# Designing a nanobody against a Glycomyces YbaB/EbfC family nucleoid-associated protein

Target sequence: MSEDSAEEMRGKAKAIERIAVELRAEAISEGGAVRVVAGAADSIWELDLRLNAFELSGVELGELIVETIKDANRKAGAEMAEQAGQIMGREISPESFDGTPERIEREEEQR

Starting nanobody (VHH): QVQLVESGGGLVQAGDSLRLSCAASGRTLFIYSSGWFRQALGKEREFVAVINFSSGSTYYTDSVKGRFTISRDNAKNTVYLQMNSLKPEDTAVYYCARSLFNISGPLLEEELFFYWGQGTQVTVSS

Predicted structure:
């Protein structure tokens, strides 16, 4: 692999990692009762419950929250796949970003 | 950047076992999978195994199924390749690699792997 190819791959990796840090995806349950904003790596940034959420039983509301979180995670994966595909110049499936990745942060913390 | 270091290679006899390790250091936020490739003298580098970190799913090239097992230790940022029932045709330089994507299927393209180690030699004598 040439030095130019290696540099190009590093640039692609950096671009994809930047998207993963910045990406946010929103899901809203049917009826609007639950709103979740998710990011990459199973992060949850916002969970909003509207007044009509309290018309549900505790069990129903809990199930709706879990479903809405899953929907937000799926959207985040799909958006990652679309943008990564643009960077790679090929189709990248949403499953490429399912779940929680491994992080390597041993040498320093940044803000 | 991420640095990958393979270890555990060596000279063994047919039927023996070896365990390769791939330790990762440096900095990156999003690694979804790790794989092993190998290159025999005079041949192109070929896929051996991959593990997806979130699902735990693994895939292997046909010639190593049932003999090789890929695994990881989350606490140590290390991925292993357990190689059992080794054959002379397993002789190669083994490279570990890491991807920012979950990888589905055993027909893997090297262009999907962004970080590579320097390789460790495995030699299996008859």
């Amino acid at each position: 692999m040439s030095e130019d190819s290696a540099e190009e791959m590093r640039g692609k990796a950096k671009a994809i990692e930047r998207i993963a840090v910045e990406l946010r995806a929103e899901a809203i349950s049917e009826g609007g009762a639950v709103r979740v904003v998710a990011g990459a790596a199973d992060s949850i940034w916002e969970l909003d419950l509207r007044l009509n959420a309290f018309e549900l039983s505790g069990v129903e509301l809990g199930e709706l929250i879990v479903e809405t979180i899953k929907d937000a995670n799926r959207k985040a994966g799909a958006e990652m796949a679309e943008q990564a595909g643009q960077i790679m110049g090929r189709e990248i499936s949403p499953e490429s970003f399912d779940g929680t990745p491994e992080r390597i942060e041993r040498e320093e913390e940044q803000r | 950047q991420v640095q990958l270091v393979e270890s555990g290679g060596g000279l063994v006899q047919a039927g023996d076992s070896l365990r390769l390790s791939c330790a990762a250091s440096g900095r990156t936020l999003f690694i979804y999978s790790s794989g092993w490739f190998r290159q025999a003298l005079g041949k192109e580098r070929e896929f051996v195994a991959v593990i997806n970190f979130s699902s735990g799913s693994t895939y292997y090239t046909d010639s190593v199924k049932g003999r090789f097992t890929i695994s990881r230790d989350n606490a140590k940022n290390t991925v292993y390749l357990q190689m059992n029932s080794l054959k002379p045709e397993d002789t190669a330089v083994y490279y570990c690699a890491r991807s920012l994507f979950n990888i589905s299927g055993p027909l893997l393209e090297e262009e999907l792997f962004f970080y590579w180690g320097q390789g460790t030699q495995v030699t299996v004598s008859s």

The site combines a target helix, from Met9 to Ala20, with a stretch of helix and loop from Met88 to Ile104. The binder's CDR3 covers the first helix and the hydrophobic residues around target Phe97, while CDR1 follows target Pro101 to Ile104. Numbering is sequential along each chain, not an antibody scheme, and all mutations are in the binder.

Nothing here is measured: structures and binding effects alike are computational predictions.

## Step 1: Phe101→Leu, Phe114→Tyr

In CDR3, Phe101 rests on target Ile16, Met88, Ile92, Ser96 and Phe97, and Phe114 on Met9, Lys12, Ala13, Ile16 and Met88. Against the starting design, the predicted effect is strongly negative. No reliable pose emerges. Leucine may underfill its pocket, or tyrosine's hydroxyl may fit poorly.

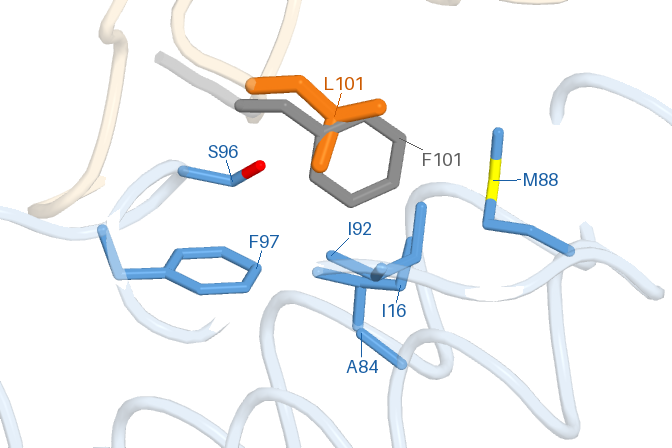
Phe101→Leu, with the old side chain gray, the new one orange and target residues including Ile16, Met88 and Phe97 blue. The close-ups each come from a single predicted structure, whose polar contacts are dashed; only those that persist from model to model count as bonds in the text.

## Step 2: Gly26→Ile, Phe101→Thr, Asn102→Tyr, Tyr115→Phe

CDR1's Gly26 grazes target Ile104. In CDR3, Phe101 fills its pocket, Asn102 hydrogen-bonds to the target backbone at Glu95, Ser96 and Asp98, and Tyr115 bonds to target Glu17. Together the mutations have a large negative predicted effect. The binder cannot be placed with confidence, perhaps because it loses packing and hydrogen bonds at once.

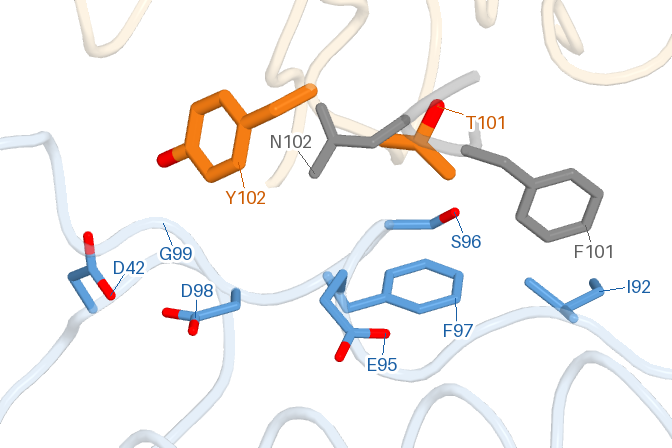
Asn102→Tyr and Phe101→Thr beside target Ile92 and Glu95 to Gly99.

## Step 3: Leu100→Ala

Leu100 in CDR3 lies against target Ala13, Ile16 and Glu17. Shortening it is strongly negative in the prediction and leaves no dependable pose. This lone mutation suggests that leucine's nonpolar bulk helps seat the loop on the helix.

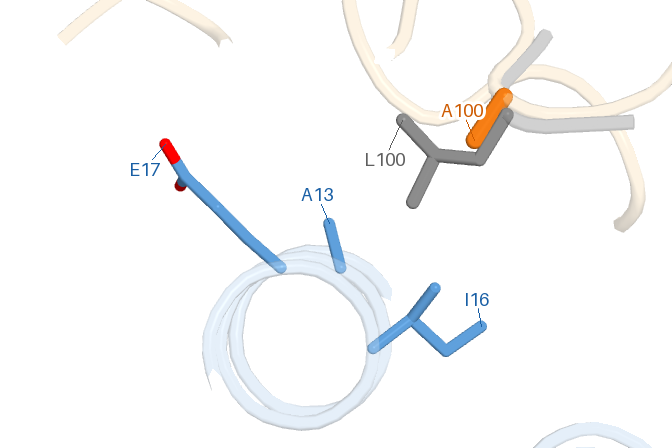
Leu100→Ala facing target Ala13, Ile16 and Glu17.

## Step 4: Arg98→Tyr, Phe101→Trp, Glu111→Tyr, Tyr115→Asp

Within CDR3, Arg98 and Glu111 form salt bridges with target Glu102 and Arg90 respectively, Phe101 occupies its pocket, and Tyr115 bonds to target Glu17. The predicted effect is sharply negative, and the pose uncertain. Lost charge pairs, an oversized ring or an acid near Glu17 could each contribute.

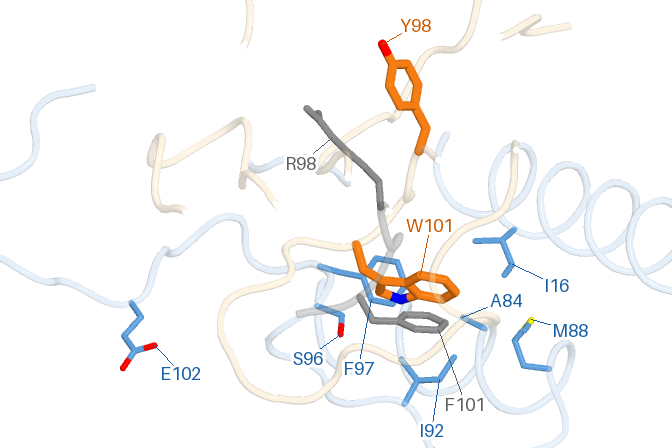
Phe101→Trp and Arg98→Tyr with target Ile16, Phe97 and Glu102.

## Step 5: Leu100→Arg, Phe113→Ile

Leu100 covers the target helix around Ile16, while Phe113, also in CDR3, only brushes target Met9. A large negative effect is predicted, with no trustworthy placement. Arginine's charge may suit this largely nonpolar patch poorly, though its share is not isolated.

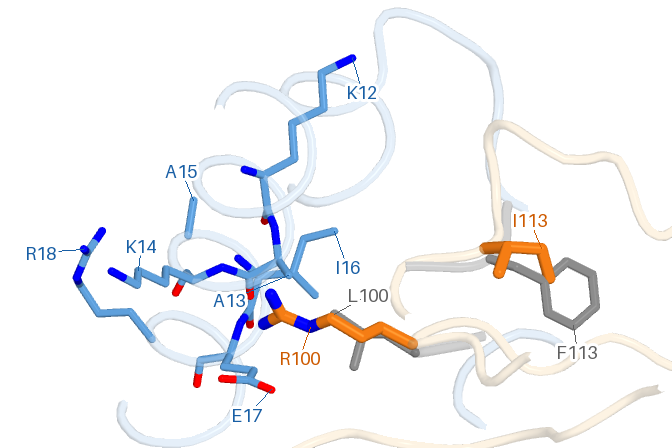
Leu100→Arg and Phe113→Ile overlaid on the earlier pose, beside target Lys12 to Arg18.

## Step 6: Phe113→Lys, Phe114→Gln

Phe113 hardly reaches target Met9, whereas Phe114 lies between the first helix and target Met88. The pair's predicted effect is strongly negative. No convincing complex forms, possibly because two flexible polar side chains weaken the packing or reshape CDR3.

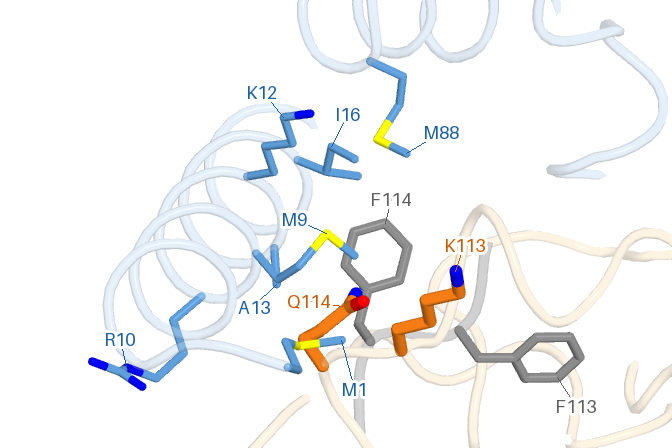
Phe114→Gln and Phe113→Lys overlaid on the earlier pose, near target Met9, Ile16 and Met88.

## Step 7: Thr28→Asp

CDR1's Thr28 hydrogen-bonds to target Glu17 and holds target Ile104 through packing and a backbone hydrogen bond. The predicted effect is negative. Asp28 trades these contacts for a salt bridge with target Arg103, and binder Leu112 leaves target Arg90. Repulsion from Glu17 may displace the loop.

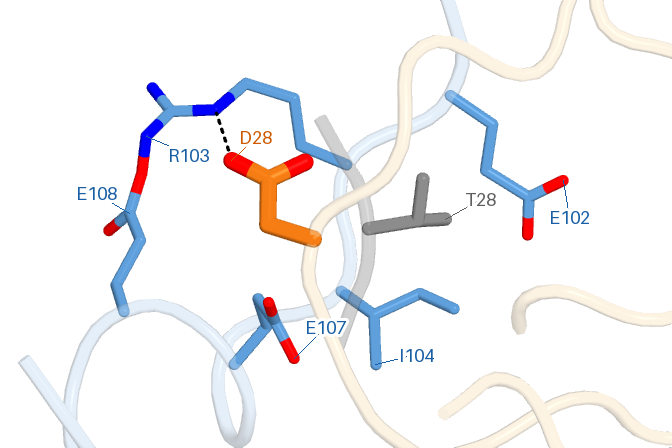
Thr28→Asp near target Glu102, Arg103 and Ile104, with the old binder overlaid on the new pose.

## Step 8: Arg27→His

Arg27 in CDR1 makes only glancing contact with target Ile104 and Gln110. Here the predicted effect is positive, making this the best design so far. His27 hydrogen-bonds to the Ile104 backbone, and binder Phe30 gains packing on target Met80 and Phe97. The compact ring may help CDR1 settle.

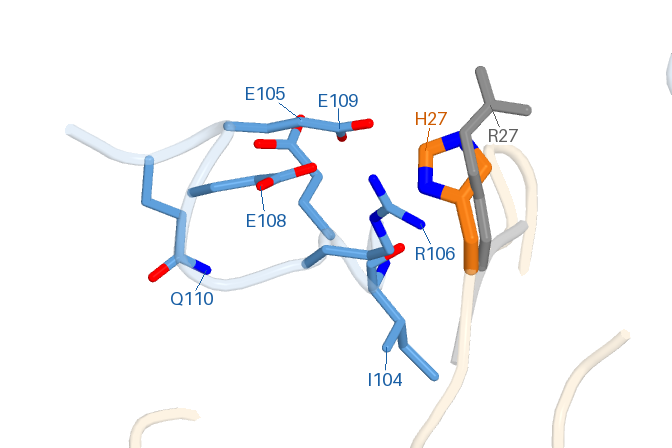
Arg27→His alongside target Ile104, Glu105 and Gln110.

## Step 9: Phe30→Met

CDR1's Phe30 touches target Ala20, Met80, Phe97 and Pro101. The predicted effect is about neutral, so phenylalanine stays. Met30 gives up Pro101 but reaches target Ile16 and Glu17, while binder Tyr32 loses a hydrogen bond to the target Gly99 backbone. Another large hydrophobic side chain apparently serves here.

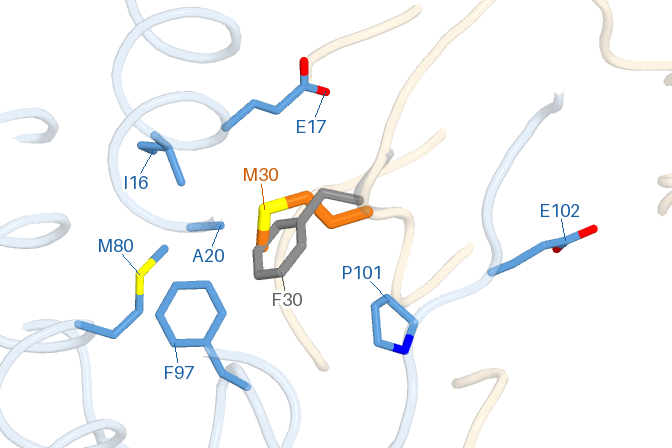
Phe30→Met among target Ile16, Ala20, Met80 and Phe97.

## Step 10: Ser54→Gln, Leu100→Ile

Ser54 in CDR2 meets target Gly99, and Leu100 meets target Ala13, Ile16 and Glu17. The prediction shows a large negative effect. Gln54 adds a hydrogen bond to the target Thr100 backbone, but Ile100 loses Glu17, and binder Thr28 and Phe30 shed contacts. Isoleucine's branching may fit the helix badly, although glutamine could also be responsible.

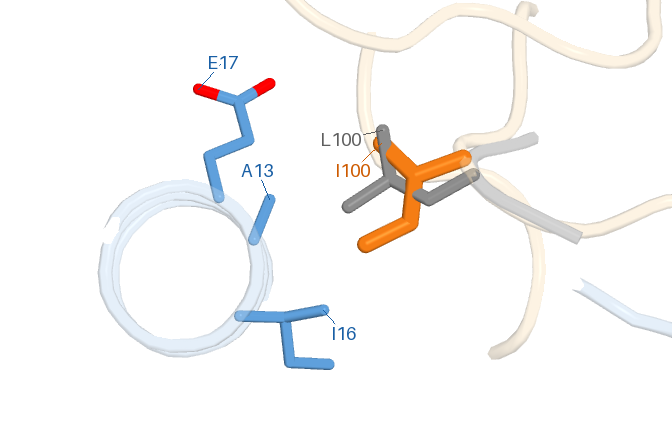
Leu100→Ile against target Ala13, Ile16 and Glu17.

## Step 11: Leu29→Ala, Phe114→Val

CDR1's Leu29 leans on target Arg103, and Phe114 spans the first helix and target Met88. This combination has a negative predicted effect. Ala29 scarcely reaches the target, Val114 retains only target Ala13, and binder Phe30 leaves target Met80 and Phe97. The smaller side chains probably cover too little surface.

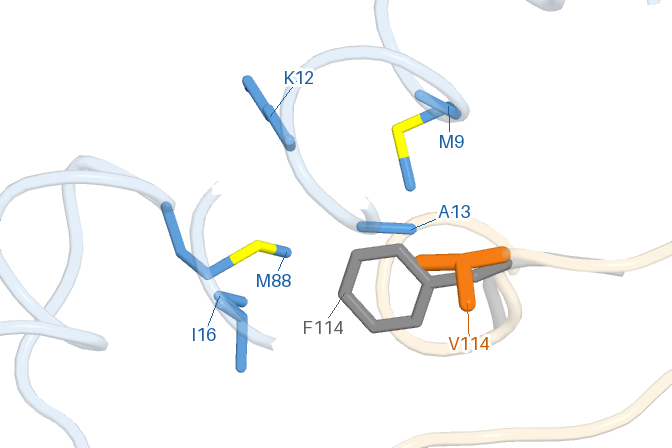
Phe114→Val with target Met9, Ala13, Ile16 and Met88.

## Step 12: His27→Asn, Phe30→His, Ile31→Asn, Ser54→Tyr

His27 and Ile31 bond to the target backbone at Ile104 and Glu102 respectively, Phe30 packs around target Ala20, and Ser54 touches target Gly99. The computed effect is strongly negative, with no reliable pose. A more polar CDR1 or crowding by tyrosine might explain it.

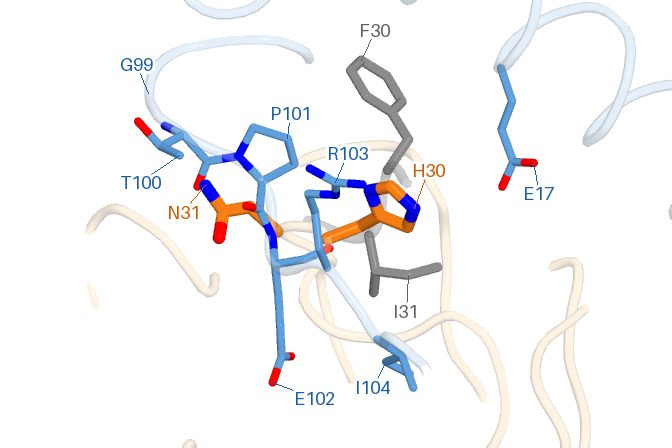
Phe30→His and Ile31→Asn overlaid on the earlier pose, near target Glu17 and Gly99 to Ile104.

## Step 13: Ile31→Arg, Ser54→Glu, Asn102→Lys, Glu111→Phe

Ile31, Ser54 and Asn102 line the target between Glu95 and Glu102, while Glu111 pairs with target Arg90. Replacing all four has a large negative predicted effect. The pose is unresolved. Among several possible causes, lysine may be unable to reproduce asparagine's hydrogen bonds.

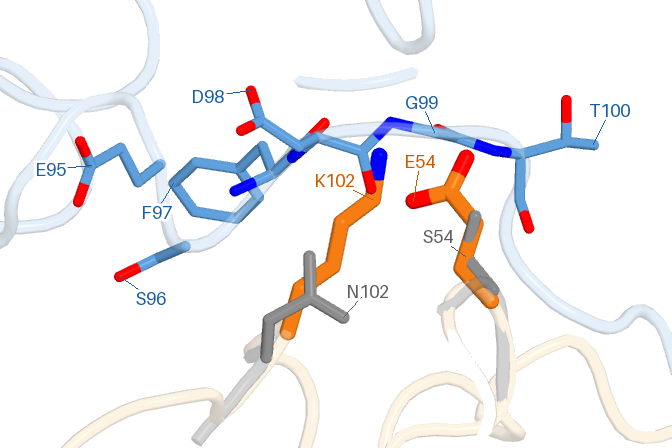
Asn102→Lys and Ser54→Glu overlaid on the earlier pose, along target Glu95 to Thr100.

## Step 14: Leu29→Arg, Phe114→His

Leu29 contacts target Arg103, and Phe114 contacts target Met9, Lys12, Ala13, Ile16 and Met88. A positive effect is predicted, and both mutations carry forward. Arg29 packs against Arg103 despite their like charges, and His114 keeps only Met9 and Ala13. Binder Phe30 shifts from target Met80, Phe97 and Pro101 to Val21 and Ala41. These contacts do not readily explain the gain.

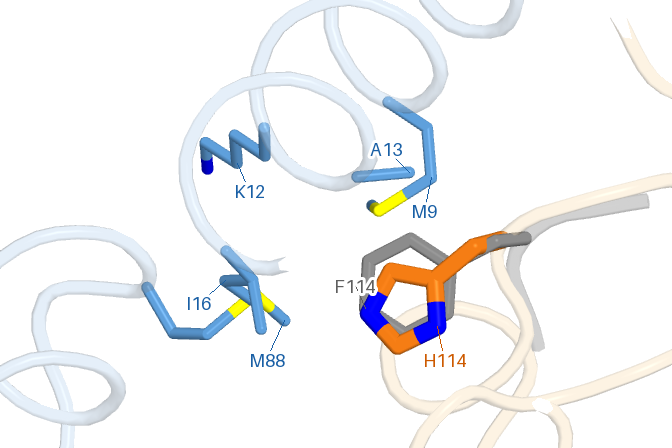
Phe114→His beside target Met9, Ala13, Ile16 and Met88.

## Step 15: Arg29→Tyr, Ile31→Gly, Tyr32→Val, Asn102→His

In CDR1, Arg29 meets target Arg103, Ile31 meets Glu102, and Tyr32 meets Phe97 and Pro101. Asn102 grips the target backbone around Ser96. The predicted effect is heavily negative, leaving no credible placement. CDR1 may become too loose, or histidine may break the backbone grip.

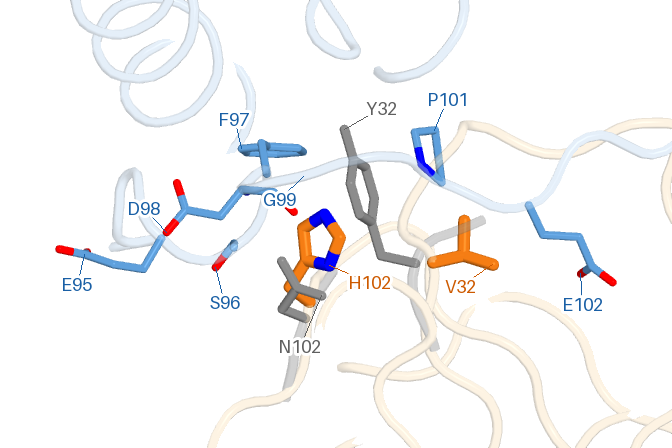
Asn102→His and Tyr32→Val near target Ser96, Phe97 and Pro101.

## Step 16: Tyr32→Met

Tyr32 sits against target Phe97 and Pro101 and hydrogen-bonds to the Phe97 backbone. Alone, this mutation has a strongly negative predicted effect. Met32 keeps only the Phe97 packing, and binder Thr28 loses target Glu17 and Ile104. The rigid ring probably helps position the rest of CDR1.

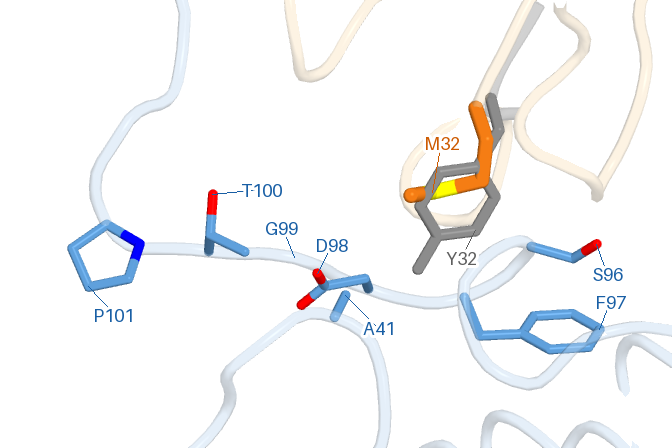
Tyr32→Met with target Phe97, Gly99 and Pro101.

## Step 17: Phe53→Ala, Ser54→Gly, Leu108→Val, Leu112→Met

In CDR2, Phe53 touches target Glu102, and Ser54 touches target Gly99 and Thr100. In CDR3, Leu108 has no lasting contact, and Leu112 rests on target Arg90. The predicted effect is positive, so all four join the best design so far.

Met112 adds target Ile92, Ala53 and Gly54 merely skim the target, and Val108 still makes no steady contact. Binder Arg29's charge is no longer close to that of target Arg103, while binder Tyr32 loses its hydrogen bond. Added packing or eased repulsion may help, but no single mutation can be credited.

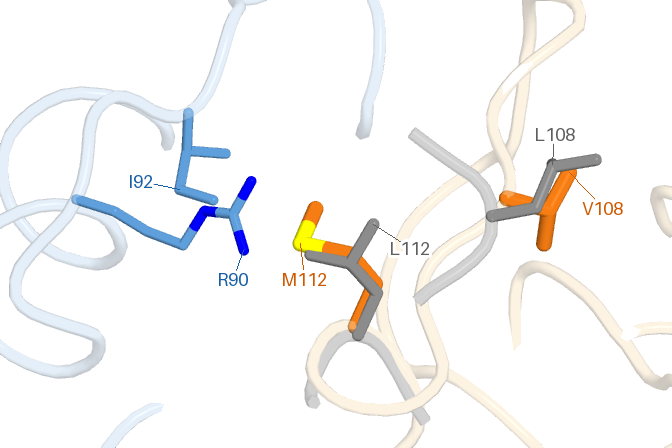
Leu112→Met and Leu108→Val with target Arg90 and Ile92.

## Step 18: His27→Arg

His27 now lies against target Glu105. Restoring arginine is roughly neutral in the prediction, so histidine remains. Arg27 forms a salt bridge with target Glu109, perhaps offset by renewed repulsion between binder Arg29 and target Arg103. Histidine's earlier advantage seems to depend on its surroundings.

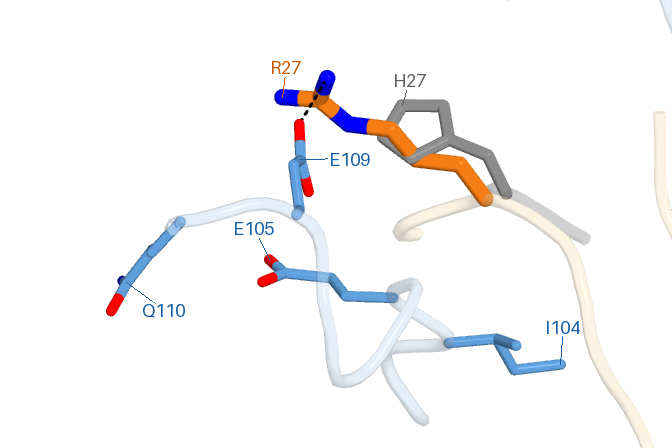
His27→Arg near target Glu105 and Glu109.

## Step 19: His27→Arg, Glu111→Asp

His27 touches target Glu105, while Glu111 now only grazes target Met9, Met88 and Arg90. The predicted effect is essentially neutral, and neither mutation is kept. Asp111 forms a salt bridge with Arg90, but Arg27 barely reaches target Ile104 and Glu105. The changes may cancel, or both may matter little.

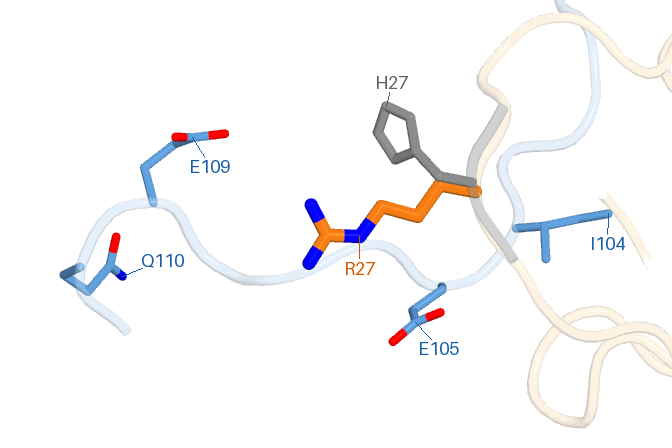
His27→Arg beside target Ile104 and Glu105.

## The final design and what the target wants

The best design overall comes from step 17 and carries Arg27→His, Leu29→Arg, Phe53→Ala, Ser54→Gly, Leu108→Val, Leu112→Met and Phe114→His. Relative to the start, their predicted effect is strongly positive, and the interface is modelled with confidence.

Final sequence: QVQLVESGGGLVQAGDSLRLSCAASGHTRFIYSSGWFRQALGKEREFVAVINAGSGSTYYTDSVKGRFTISRDNAKNTVYLQMNSLKPEDTAVYYCARSLFNISGPLVEEEMFHYWGQGTQVTVSS

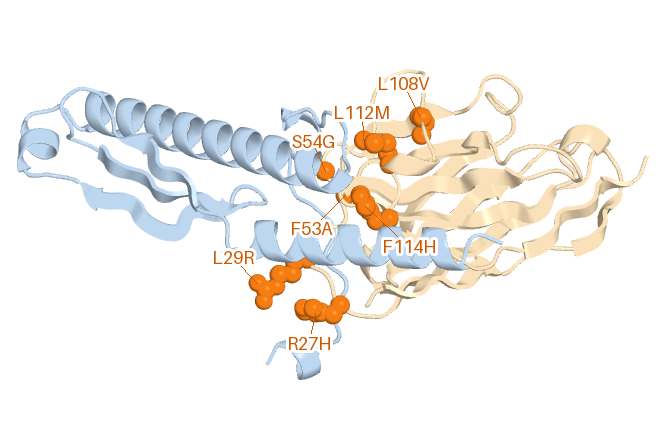
The final complex, with the target pale blue, the binder pale orange and the mutated side chains as orange spheres.

The predictions favor a hydrophobic CDR3 core, with Leu100 on target Ala13 and Ile16, and Phe101 among target Met88, Ile92 and Phe97. Around it, Asn102 offers an amide to the target backbone, and the Thr28 and Tyr115 hydroxyls suit target Glu17. Binder Arg72 and Arg98 pair with target Glu102, and binder Glu109 with target Arg90. In CDR1, the predictions favor aromatic Tyr32, a large hydrophobic residue at position 30, and backbone pairing with target Glu102 and Ile104.

Single mutations argue against shrinking Leu100, removing the Tyr32 ring or putting an acid at binder position 28. Phe101 and Asn102 also look worth keeping, though they change only alongside other residues. Binder positions 27, 29, 53, 54 and 112 allow more freedom, and 114 accepts histidine in the company of Arg29. A new salt bridge at the edge brings no predicted gain in these variants, and is a poor trade for existing hydrogen bonds and packing.